# Reshaping a minibinder against a STAS/SEC14 domain protein

The target was a STAS/SEC14 domain-containing protein from Micrococcaceae: MTAAARETGRPVPEFPGESGERQTCEGGIQVWLEAPGVMRVKLPELAEVAGRHAAAAADLVRTLSKGQTFPLLLDLTRVKSVSRQARSVYGHPTVVSAYALLGDGPVDRVLAHYFLGDSPEGLPAKFFESEADALHWLGTVCDEP

We began with this 63-residue minibinder: SGEERAEREREINFMFEPFKRAMRGYPHLSKREKREVLEEFFRGQGASTPEIVRHIDEWDAEQ

Modelled complex:
């Protein structure tokens, strides 16, 4: 990335060193860009996530990314349901390099697999029960040559 | 209608595959514990017990 950016004359993307404030969109979904460069999405507990909620969150992710690509941590802990339409929204990532899905226990893991299907467009995707493990994995997957 | 029932059945079938994939991450759970997970997941998605009984029985037979 860095070498390619210099060769093309484009500046290397800079992260300001501070996390952005959490923004809330339809359905109570929170989205923010967290230092040093992870897009965070938090679904409310017991949420019933519809297509319009997923679409609003996706729009906010695109807005906050400002044309850059980021790893994304999706916290779906104790979410009640995800609609078929919401699944299709997340299957078309244009600004996401990898997905870490965070949940608590086997029910959340089932929901995570349902949400992503087999794999979102061949991007790395993995379920975690520990936020620290998820963030560590995102760092290693995105740094690999 | 019959068309609506067929679509619902296809949706139930589609949701069952993620359950099977997820359970590969929990090989130490008993059959009973996995059934409880299945029922909670489907209940959250709005499926009733009669809608999923056949799939539960088929999955049990495969274990």

The site centred on a target helix presenting the hydrophobic Pro106, Val107, Val110, Leu111 and Tyr114, bordered by Arg109 and His113. The binder laid its first two helices and their connecting loop across it, also reaching the target's Ser81 and Arg84. As we go, residues numbered 80 and above are the target's, and lower numbers are the binder's.

Every structure and every change in binding here was computed, and none was measured. Each variant was built on, and compared with, the best design so far, which I'll call the template.

## E40V/G44T

With E40V/G44T, predicted binding was sharply reduced. In the binder's second helix, Glu40 had rested against the target's Val107, while Gly44 grazed Lys80 and Ser81. Both replacements were beta-branched, a shape helices tolerate poorly, and threonine may also have crowded the target loop. The variant could not be placed reliably, so these remained guesses.

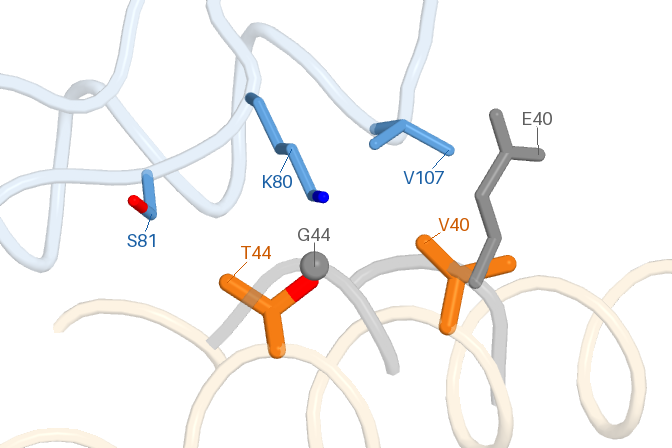
G44T and E40V laid onto the template's pose, with old side chains gray, new ones orange, and target Lys80, Ser81 and Val107 blue. These views use one predicted model apiece and draw its polar contacts as dashes; the description keeps to bonds found in a majority of the models.

## R21F/G25A

R21F/G25A improved predicted binding and became the template. Phe21 kept the arginine's contact with the target's His113 but gave up its salt bridge to Asp118. Ala25 reached Arg109, where glycine had had no steady partner. Its methyl group plausibly added packing and steadied the first helix, though neither swap was tested alone.

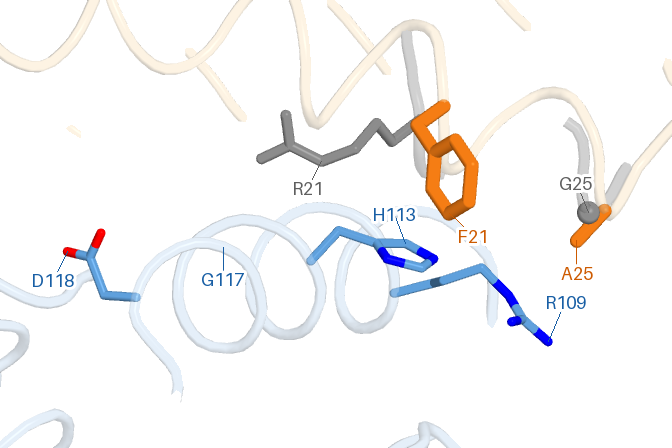
R21F and G25A beside target Arg109, His113, Gly117 and Asp118.

## E7Q/L29A

Next came E7Q/L29A, and predicted affinity fell steeply, leaving no dependable pose. Glu7 had made no steady contact in this template, but Leu29, in the binder's loop, had leaned on the target's Pro106. Alanine was probably too short to do the same.

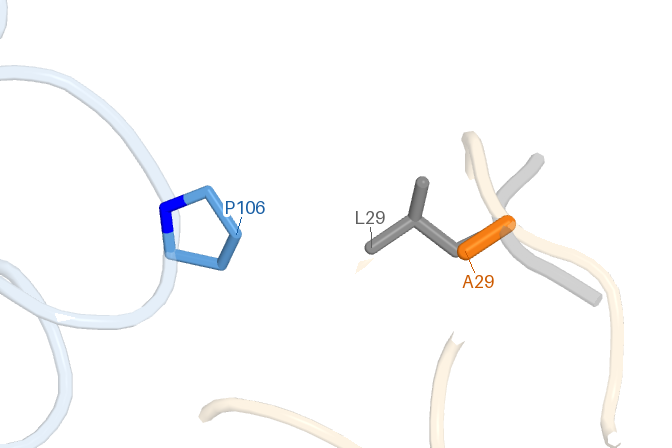
L29A on the template's pose, near target Pro106.

## E11K/A22I

E11K/A22I made the modelled interface deteriorate badly, and the binder's placement became uncertain. Glu11 had formed a salt bridge with the target's Arg84 and a hydrogen bond with Tyr114, while Ala22 nestled against Arg109 and Val110. Lysine may have repelled Arg84, and isoleucine may have been too bulky.

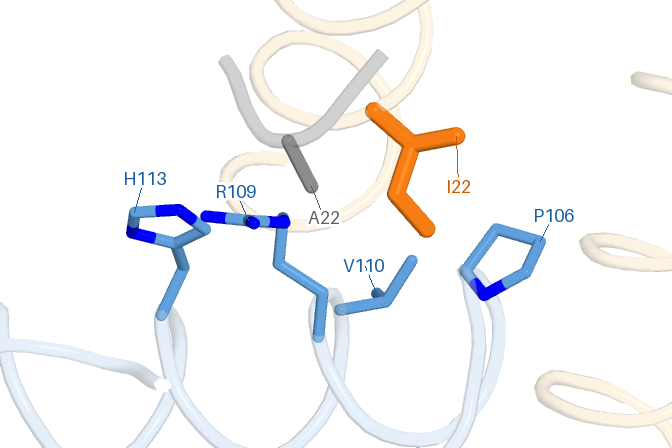
A22I on the template's pose, among target Pro106, Arg109, Val110 and His113.

## A22K/F41L

For A22K/F41L, predicted binding dropped heavily, with no trustworthy complex to inspect. Lysine would have put a long, positive side chain beside the target's Arg109. Leucine, meanwhile, replaced a ring that had covered Val110 and Leu111. Either swap could have been responsible.

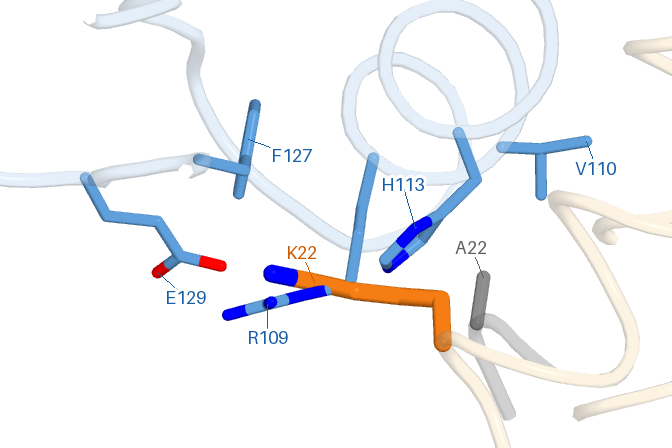
A22K on the template's pose, with target Arg109, Val110, His113, Phe127 and Glu129.

## E7F/Q45E

E7F/Q45E greatly reduced predicted binding and gave no convincing pose. Position 7 had lacked a steady partner, while Gln45, in the second helix, had sat against the target's Ser81. A charge there may have been costly to shield from water.

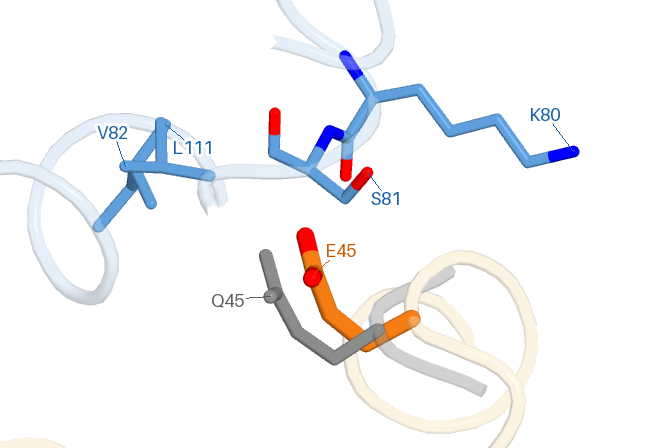
Q45E on the template's pose, near target Lys80, Ser81, Val82 and Leu111.

## M23F/Y26V

Under M23F/Y26V, the modelled interface deteriorated severely, and no reliable arrangement emerged. Met23 had only brushed the target, but the loop's Tyr26 had lain against Pro106 and Arg109, hydrogen bonding to Arg109, Glu129 and the Gly105 backbone. Valine offered neither ring nor hydroxyl, a likely part of the loss.

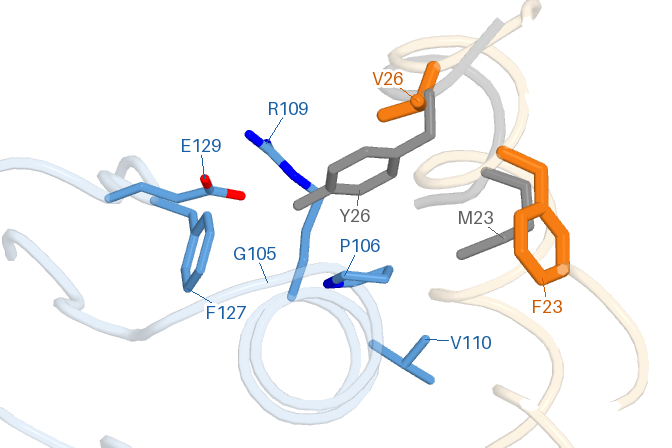
Y26V and M23F on the template's pose, around target Gly105, Pro106, Arg109, Val110 and Glu129.

## F14N/A22V

Predicted affinity fell with F14N/A22V. Position 14 traded a glancing contact with the target's Arg84 for one with Tyr114. Val22 kept Arg109 and Val110 and added His113, yet Ala25 lost Arg109, Tyr26 lost its bond to Gly105, and Leu29 lost Pro106. The extra bulk may have levered the neighbouring loop away.

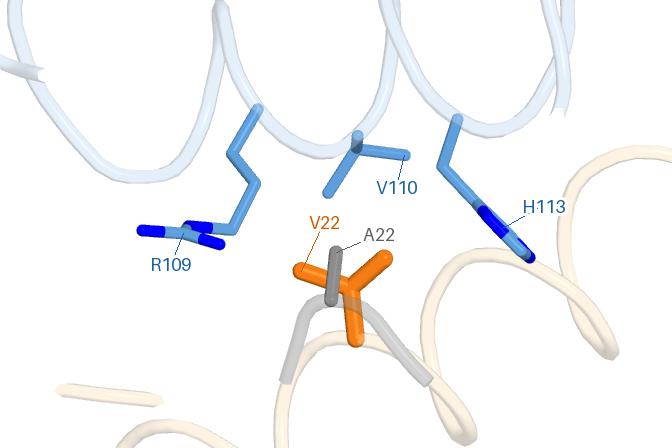
A22V against target Arg109, Val110 and His113.

## E7Q/A25V

E7Q/A25V brought a large fall in predicted affinity, and the pose was left in doubt. Glu7 had no steady contact to lose, whereas Ala25 had touched the target's Arg109. A branched side chain may have fitted poorly at this end of the helix.

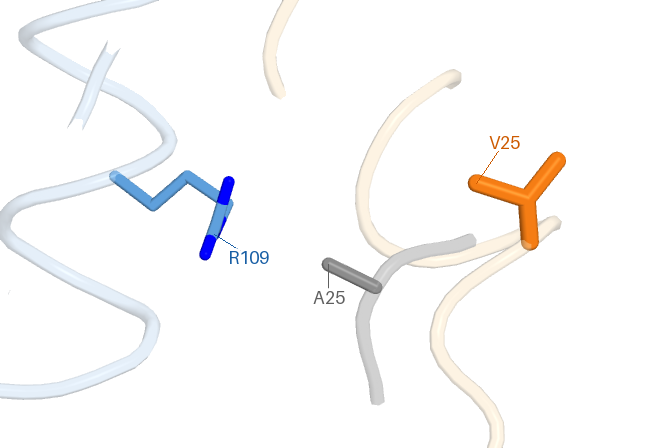
A25V on the template's pose, beside target Arg109.

## E40F/F41L

With E40F/F41L, predicted binding was much reduced, and the binder found no credible position. The original pair had covered the target's Val107, Val110 and Leu111. A ring at position 40 apparently could not make up for removing one at 41, or else it clashed in its own right.

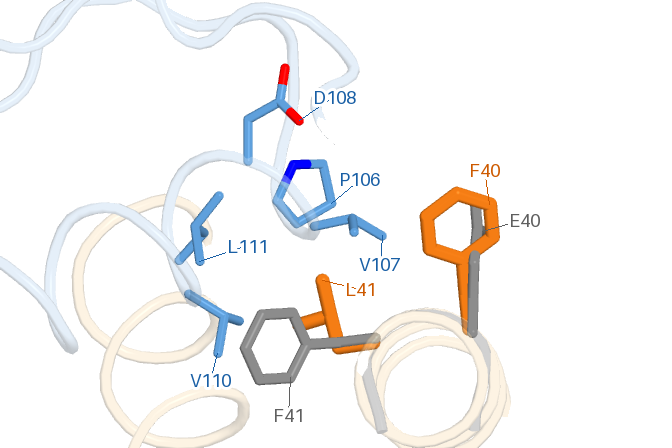
F41L and E40F on the template's pose, facing target Pro106, Val107, Asp108, Val110 and Leu111.

## D57R/E58R

Predicted affinity rose with D57R/E58R, which became the template. Neither third-helix position held a steady target contact before or after, although elsewhere Glu7 gained a salt bridge to the target's Arg84. Local contacts did not explain the gain. Perhaps a more positive binder suited a target that was acidic overall.

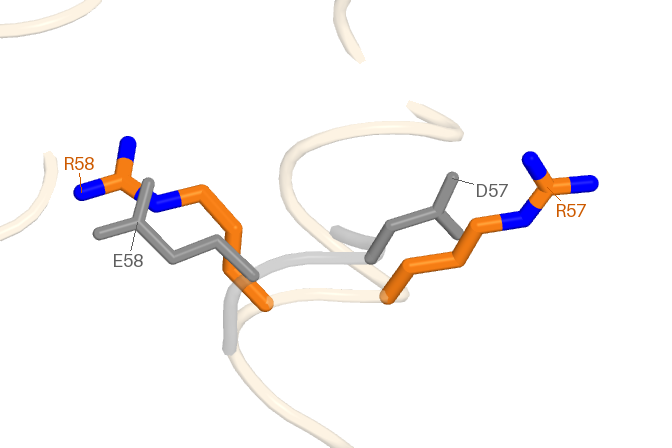
D57R and E58R, with no target residue close enough to draw.

## Y26W/E40Y/Q45D

The triple swap Y26W/E40Y/Q45D sharply reduced predicted binding and yielded no reliable complex. Tryptophan probably could not reproduce Tyr26's hydrogen bonds to the target's Arg109 and Glu129. Tyr40 added bulk by Val107, and the shorter, charged Asp45 replaced a glutamine that had touched Ser81 and bonded to the Lys80 backbone.

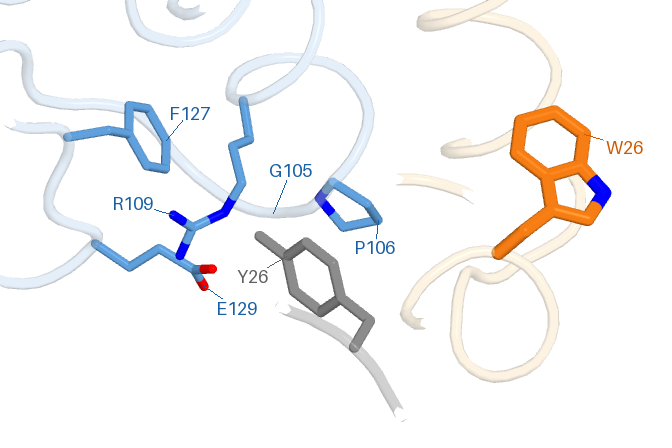
Y26W on the template's pose, with target Gly105, Pro106, Arg109, Phe127 and Glu129.

## F19L/F41V

The modelled interface deteriorated greatly with F19L/F41V. Phe19 had pressed on the target's Val110, whereas leucine only skimmed Val110 and Tyr114. Phe41 had spanned Val107, Val110 and Leu111, and valine kept only Leu111. New contacts from Glu11 to Arg84 and Ala22 to His113 seemingly could not offset the thinner hydrophobic core.

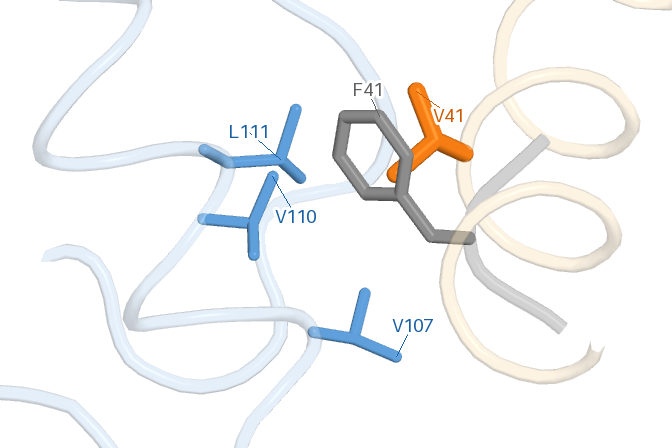
F41V opposite target Val107, Val110 and Leu111.

## E7Q/L29V

E7Q/L29V sent predicted affinity far down. Neutral Gln7 lost the salt bridge to the target's Arg84, and Val29 no longer held Pro106. Phe14 picked up Arg84 and Ala22 picked up His113, but the loosened edges of the interface probably mattered more.

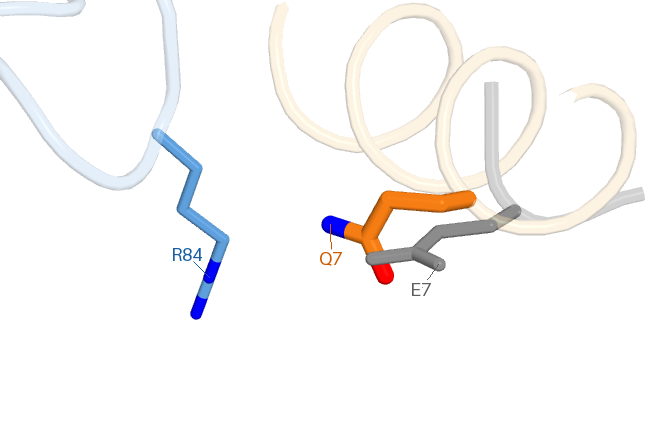
E7Q beside target Arg84.

## E7A/F19I

After E7A/F19I, predicted binding was strongly reduced. Alanine removed the salt bridge to the target's Arg84, while Ile19 still met Val110. The lost charge, the lost ring, or both could have accounted for it.

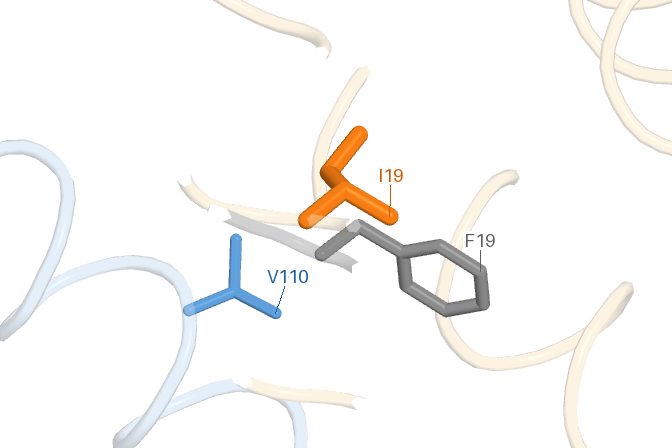
F19I against target Val110.

## P18A/F21R/H55V

P18A/F21R/H55V improved the modelled interface and was carried forward. Ala18 kept proline's contacts with the target's His113 and Tyr114, plausibly in a more regular helix. Arg21 restored the Asp118 salt bridge, while position 55 stayed off the interface. Phe14 also gained Gly117, and Ala22 gained His113. Since Phe21 had itself arrived in an improved variant, I wouldn't credit arginine alone.

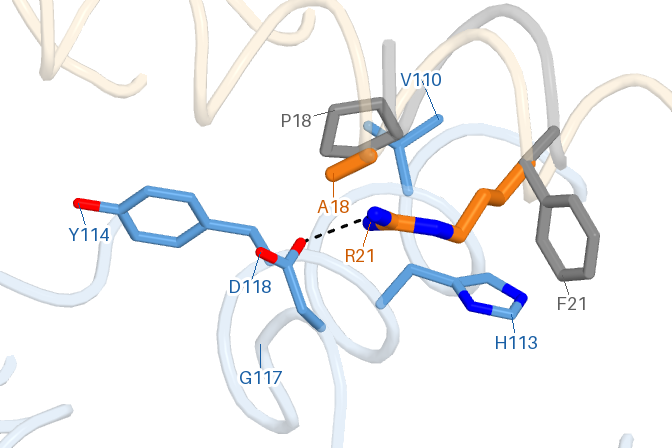
P18A and F21R near target Val110, His113, Tyr114, Gly117 and Asp118.

## M15F/A18E/F41V

With M15F/A18E/F41V, predicted affinity fell. Phe15 extended methionine's contact with the target's Tyr114 to Val110 and Leu111, while Val41 exchanged Tyr114 for Val107. Glu18 still met His113 and Tyr114, Met23 gained Pro106, and Gln45 gained Leu111. Partly burying a charge at 18, or losing the ring at 41, may have outweighed those additions.

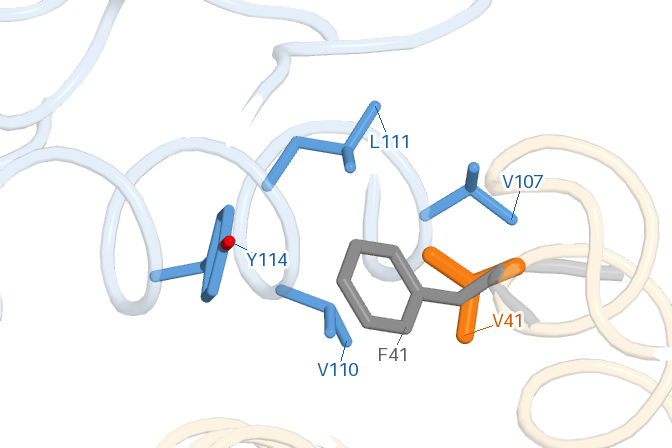
F41V among target Val107, Val110, Leu111 and Tyr114.

## P18A/G25A/H55V/D57R/E58R

The best design carried these five swaps, with position 21 back at arginine. Its interface was modelled with confidence, and predicted binding was greatly improved over the start.

Its sequence was: SGEERAEREREINFMFEAFKRAMRAYPHLSKREKREVLEEFFRGQGASTPEIVRVIRRWDAEQ

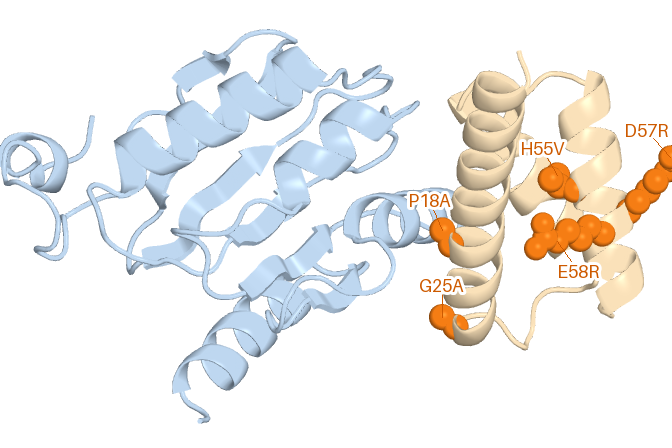
The final complex, with the target pale blue, the binder pale orange and side chains that differ from the start as orange spheres.

So what did this target want? The predictions favored aromatic Phe19 and Phe41 over the target's hydrophobic helix, supported by Phe14 and Met15 at Tyr114 and by Val37 and Glu40 at Val107. In the loop, they favored Tyr26 for its ring and hydrogen bonds, and Leu29 for its reach to Pro106. Where the first helix ran close to the target, at 18, 22 and 25, they favored alanine.

Around the rim, the preferred designs kept glutamates at 7 and 11 toward the target's Arg84 and Arg87, and a neutral Gln45 by Ser81. Position 21 accepted arginine or phenylalanine against His113, and positive charge on the third helix appeared helpful.

Because swaps always came in groups, these lessons remained inferences. Still, the predictions argued against shrinking the core rings, shortening Leu29, replacing Tyr26, enlarging the close-packed alanines, or putting an acid at 45.